Side-chain chemistry of a nanobody against Harmonia axyridis odorant binding protein 13

A largely helical protein surface that mixes charged, polar and nonpolar side chains poses a problem of compensation. Covering its nonpolar groups is favorable, but polar groups stripped of water need new partners. Here that surface belongs to odorant binding protein 13 of Harmonia axyridis, and the binder is a nanobody.

Target sequence: MRYSLLFFLVMSSLSFCMADPKADWQKKRQKVQDTCQKNSKVDPKIVEDIKTNGQFHDPDKKVKDFFYCLEVYHEFIDLQGNLQLETVKKHLKAVGVSDEKINEVTKRCAIKDKVKDTSLMAVAYFQCYARHLPRDVLVI

Starting nanobody: QVQLQESGGGLVQPGGSLRLSCAASGDVSSIFSVGWYRQSPGKQRELVATILRNGFTLHVYSVKGRFTISRENAKNAWYLQMNSLKPEDTGVYYCHADLDSGADSWGQGTQVTVSS

All structures and changes in binding are computed predictions, not measurements. Numbering runs sequentially along each chain, without an antibody scheme. Mutations are always in the binder, mainly in its variable loops (CDR1 to CDR3), and each trial modifies the best design so far.

Trial 1. The mutations are F to I at position 56, L to S at 58 and H to T at 59 in CDR2, with H to Y at 96 in CDR3. The original contacts are unknown, since the starting design cannot be placed reliably on the target. The variant ranks lower and is dropped. Its placement is also uncertain, so no contact explains the result.

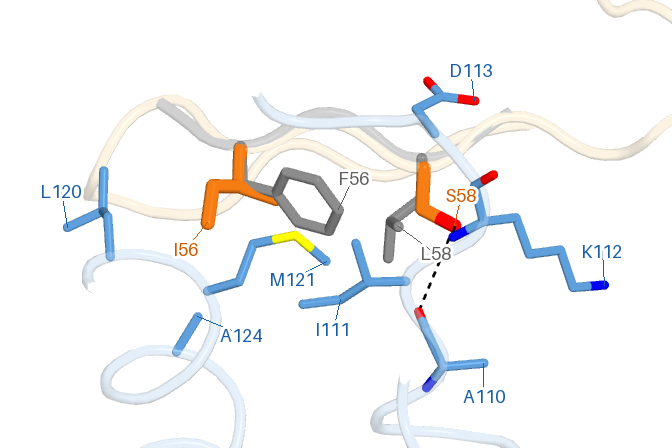
Positions 56 (F to I) and 58 (L to S), old binder overlaid on the new pose, with old side chains gray, new ones orange and target residues, including I111 and L120, blue. Each close-up shows one of several predicted models, with close polar atoms joined by dashes; a bond that most other predictions lack is treated as absent in the text.

Trial 2. The starting design receives V to I at position 28 and F to Y at 32 in CDR1, with F to L at 56 and L to V at 58. Predicted affinity increases greatly, and all four are kept. In the credible pose that emerges, binder Y32 hydrogen-bonds to target K28 and the Y73 backbone. L56 lies against target V72, Y73 and L79, and V58 against T35, N39 and Y73, while I28 makes no stable contact. Enclosing the target's Y73 ring plausibly helps, though no mutation is isolated.

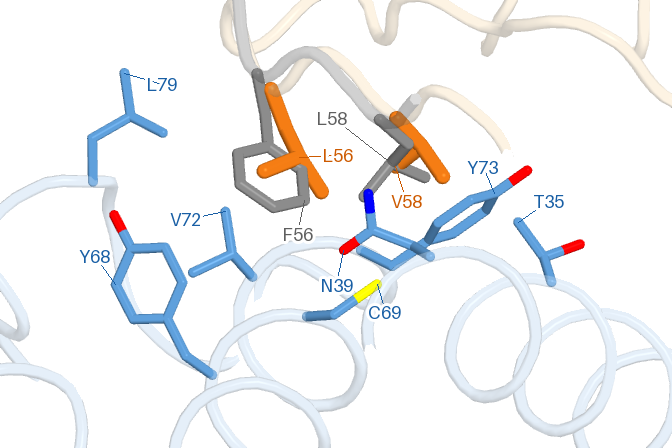
Positions 56 (F to L) and 58 (L to V), with target N39, V72, Y73 and L79.

Trial 3. In CDR2, L to S at position 52 shortens a side chain resting on target Y73. The design ranks higher, and serine is carried forward. It still touches Y73, but the pose shifts: binder S33 and T50 now reach that tyrosine, while Y32 loses its bond to the target backbone. The benefit may come from this rearrangement.

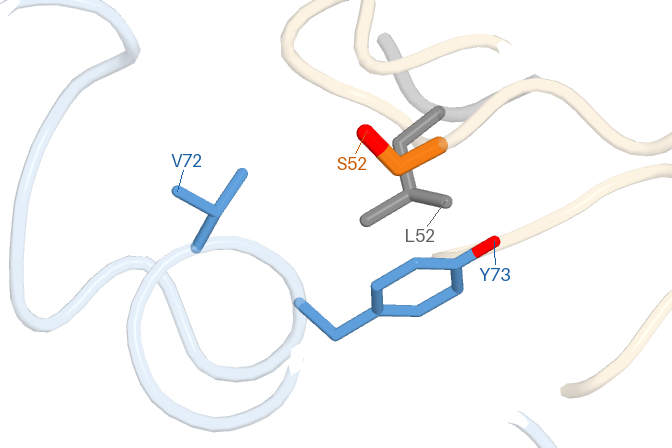
Position 52 (L to S), with target V72 and Y73.

Trial 4. S to I at position 33 and S to R at 52 replace residues touching target Y73. N to D at 54 and G to Q at 102 alter residues hydrogen-bonded to the target's V72 backbone and K31, respectively. Predicted affinity decreases sharply, and no reliable pose remains. Crowding around Y73, or a carboxylate facing a backbone carbonyl, could be responsible.

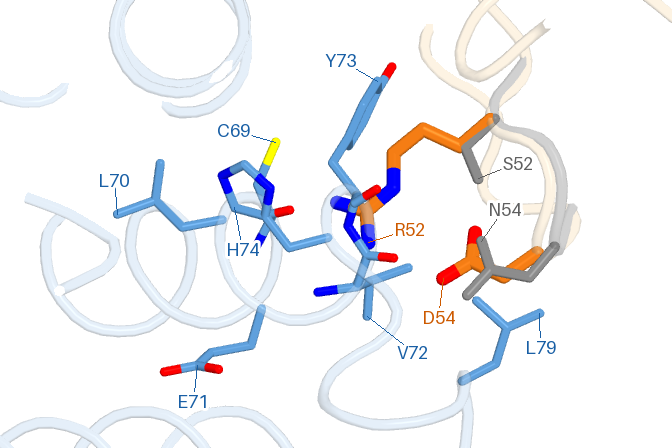
Positions 52 (S to R) and 54 (N to D), overlaid on the earlier pose, with target V72 and Y73.

Trial 5. This trial combines Y to K at position 32, L to F at 56, G to S at 102 and A to Y at 103. Binder Y32 and L56 both contact target Y73, the G102 backbone bonds to K31, and A103 grazes K27 and K31. The variant ranks far lower and cannot be docked with confidence. Among several possible causes, the new lysine may repel target K28.

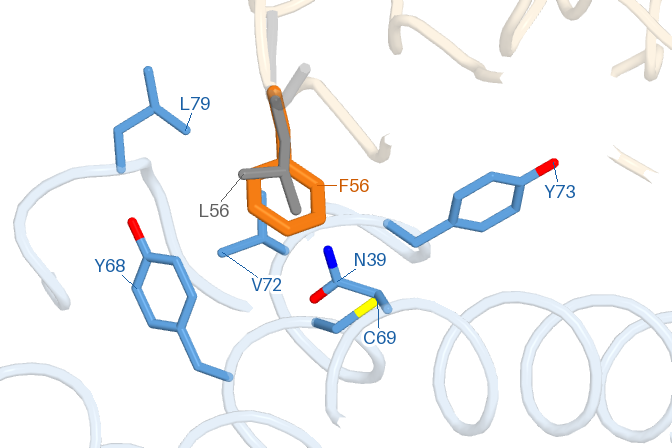
Position 56 (L to F), with target C69, V72, Y73 and L79.

Trial 6. L to R at position 56 accompanies S to T at 101. The leucine sits against target C69, V72, Y73 and L79, whereas the serine only brushes D24 and K27. A large decrease in predicted affinity follows, with no trustworthy pose. Placing a charge in a nonpolar patch is the likelier cause, although neither mutation is tested alone.

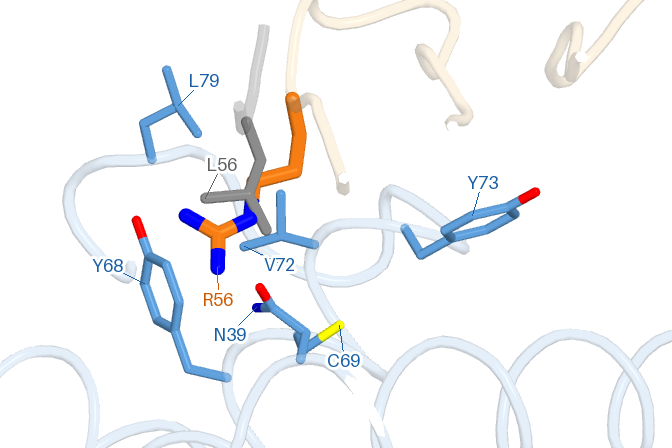
Position 56 (L to R), with target V72, Y73 and L79.

Trial 7. Y to H at position 32 is paired with R to Y at 53. The tyrosine contacts target K28, V32 and Y73, and the arginine forms a salt bridge with E75 while lying near the like-charged K28. The pair ranks much lower, its placement unresolved. Losing the bridge and the larger ring at 32 may outweigh any relief of repulsion.

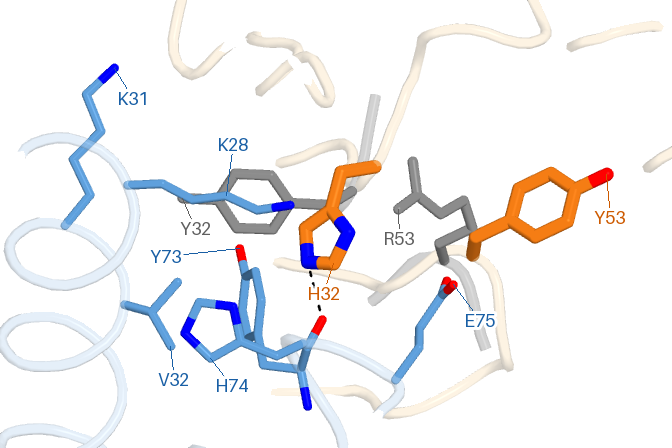
Positions 32 (Y to H) and 53 (R to Y), with target K28, Y73 and E75.

Trial 8. In CDR3, D to E at position 98 lengthens an acid paired with target K31. Predicted affinity decreases, so the trial 3 design stands. Glutamate keeps the salt bridge and adds a hydrogen bond to target Y73, but the pose moves and binder T50 loses its own bond to that residue. In this setting, the rearrangement apparently costs more than it returns.

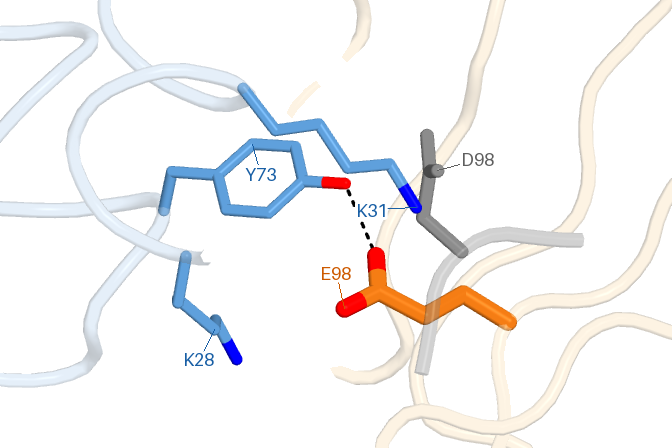
Position 98 (D to E), with target K28, K31 and Y73.

Trial 9. S to I at position 33 and S to Y at 52 enlarge two neighbors of target Y73, while D to E at 100 extends an acid bridged to target K28. The design ranks far lower and has no dependable pose. The space around Y73 may not admit both bulky groups, though the longer acid could also contribute.

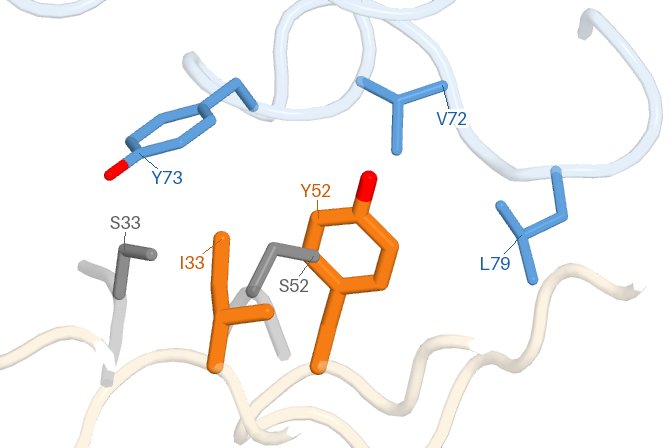
Positions 52 (S to Y) and 33 (S to I), with target V72, Y73 and L79.

Trial 10. S to I at position 33 now comes with V to S at 58, replacing residues that touch target Y73 and N39, respectively. This variant ranks lower. I33 contacts target T35 and Y73, and S58 hydrogen-bonds to N39, but binder Y32 no longer rests on Y73. The added contacts may displace a more useful one.

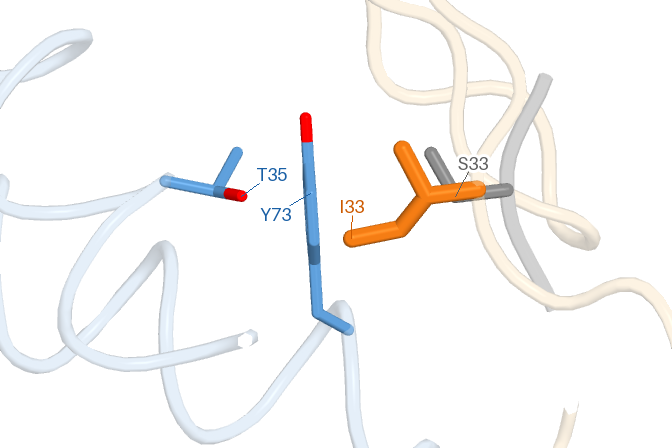
Position 33 (S to I), with target T35 and Y73.

Trial 11. S to A at position 33, S to L at 52 and D to E at 98 alter both serines beside target Y73 and the acid paired with K31. Predicted affinity increases, making this the best design so far. In a shifted pose, L52 meets target Y73, E98 engages both K31 and Y73, and A33 has no lasting contact. Binder Y32 regains its bond to the target backbone, and framework L47 reaches target T35. Since glutamate alone was unfavorable, its value seems to depend on its neighbors.

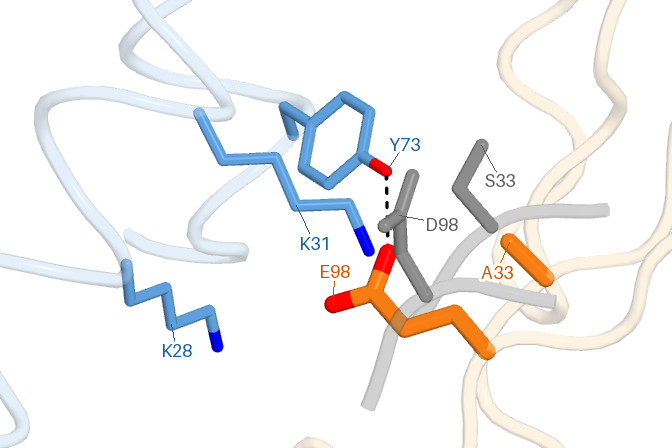
Positions 98 (D to E) and 33 (S to A), with target K28, K31 and Y73.

Trial 12. E to T at position 98 replaces the acid linking target K31 and Y73. The result ranks far lower. Threonine makes no persistent contact, presumably because it is short and uncharged and so can replace neither interaction.

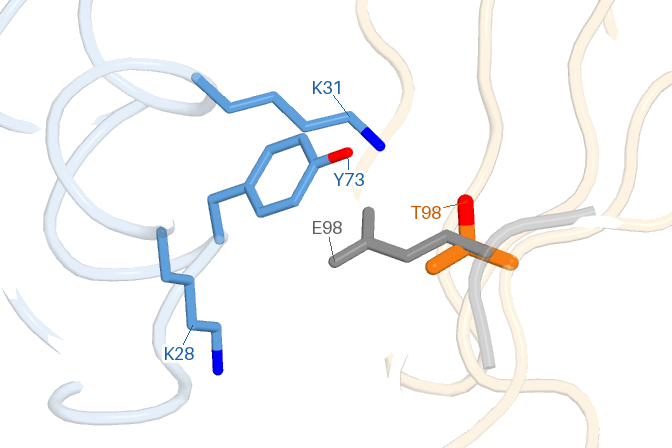
Position 98 (E to T), with target K28, K31 and Y73.

Trial 13. The mutations are Y to I at position 32, R to Y at 53, E to N at 98 and D to S at 104. Between them, the first three residues engage target Y73, E75 and K31, while D104 only skims K31. Predicted affinity decreases steeply, and the pose becomes uncertain. Removing the charged partners of both E75 and K31 is a plausible cause.

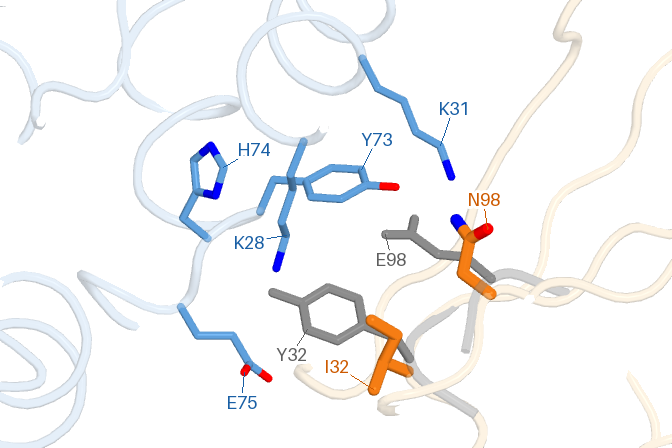
Positions 32 (Y to I) and 98 (E to N), overlaid on the earlier pose, with target K31, Y73 and E75.

Trial 14. L to I at position 52 and R to G at 53 change a contact with target Y73 and the salt bridge to E75. The variant ranks much lower, without a convincing placement. Glycine removes the charge and may loosen CDR2, while isoleucine's branching near the backbone may also fit poorly.

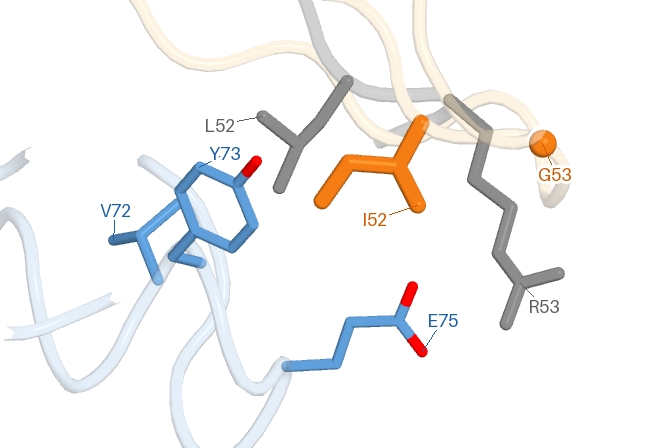
Positions 52 (L to I) and 53 (R to G), with target V72, Y73 and E75.

Trial 15. Y to F at position 32, V to I at 58 and E to D at 98 are made together. Beforehand, Y32 contacts target Y73 and E75, V58 touches N39, and E98 links K31 and Y73. The design ranks lower. I58 reaches further, to target T35, C69 and Y73, but F32 and D98 make no hydrogen bonds to Y73, and binder R53 loses E75. Extra packing apparently fails to repay these polar losses.

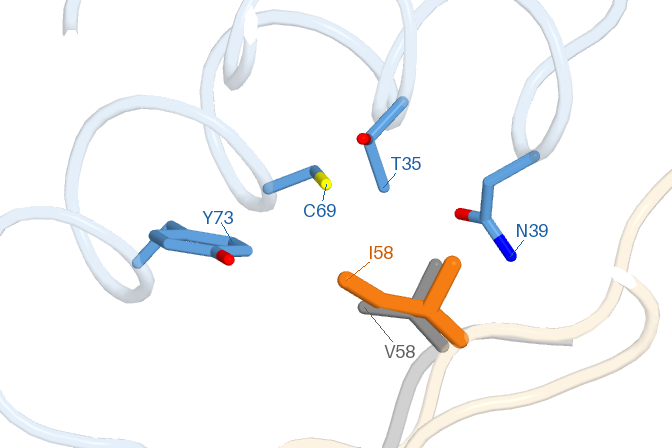
Position 58 (V to I), with target T35, N39, C69 and Y73.

Trial 16. E to D at position 98, alone, shortens the partner of target K31 and Y73. Predicted affinity decreases greatly. The salt bridge survives but the hydrogen bond to Y73 does not, suggesting that reach matters alongside binder A33 and L52. The contacts do not clearly explain why the loss exceeds that in trial 15.

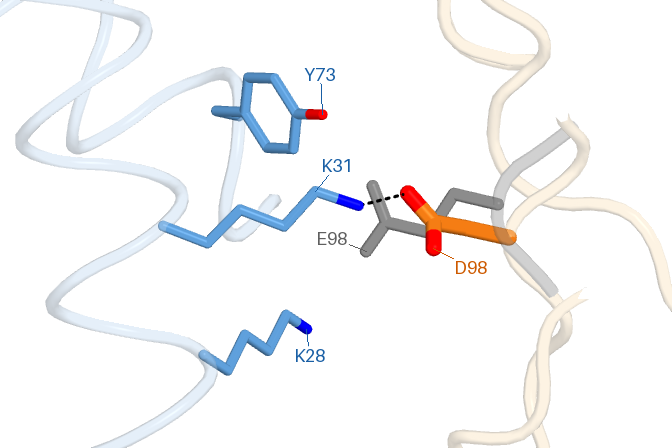
Position 98 (E to D), with target K28, K31 and Y73.

Trial 17. This trial makes Y to L at position 32, L to F at 52, R to T at 53 and E to D at 98. The arginine pairs with target E75, and the others all contact Y73. The variant ranks far lower and cannot be positioned reliably, probably because several polar interactions are removed at once. The trial 11 design is retained.

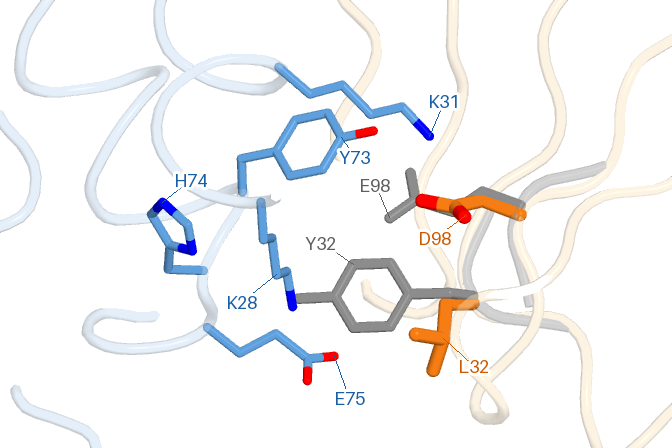
Positions 32 (Y to L) and 98 (E to D), overlaid on the earlier pose, with target K31, Y73 and E75.

Trial 18. H to L at position 59 accompanies A to P at 103. The histidine's backbone hydrogen-bonds to target N39, and the alanine has no consistent contact. The design ranks higher, and both mutations are kept. L59 preserves the backbone bond and P103 gains no stable partner, so the contacts leave the improvement unexplained. Proline might stiffen CDR3.

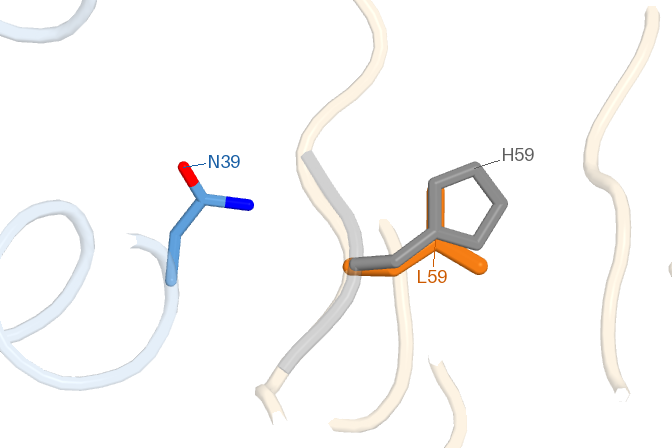
Position 59 (H to L), with target N39.

The trial 18 design is the best overall, ranking far higher than the start and having a confidently predicted interface. It carries the new residues I28, Y32, A33, L56, V58, L59, E98 and P103.

Final nanobody: QVQLQESGGGLVQPGGSLRLSCAASGDISSIYAVGWYRQSPGKQRELVATILRNGLTVLVYSVKGRFTISRENAKNAWYLQMNSLKPEDTGVYYCHAELDSGPDSWGQGTQVTVSS

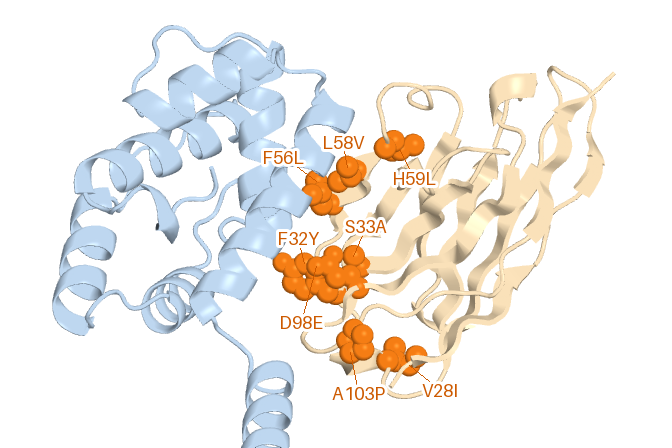
The final complex, with the target pale blue, the binder pale orange and side chains that differ from the start as orange spheres.

The predictions favor a binder that surrounds target Y73 and pairs with the charges beside it. Binder position 32 suits tyrosine, whose ring provides packing and whose hydroxyl allows hydrogen bonds, here to target K28 and the Y73 backbone. Arginine at 53 complements target E75, and an acid at 98 complements K31. Glutamate is preferred there alongside binder A33 and L52, but aspartate when both are serine.

Moderately sized nonpolar residues complete the favored interface: leucine at 56 against target V72, Y73 and L79, and valine at 58 against T35, N39 and C69. Binder N54 bonds to the target's V72 backbone, while the backbone at 59 and framework L47, V60, Y61 and K64 line the target's stretch from T35 to K41.

The predictions most directly disfavor threonine in place of the acid at 98. On the weaker evidence of combined mutations, they also disfavor replacing Y32 or R53, adding bulk at 33, and placing aromatic or positively charged side chains at 52 or 56.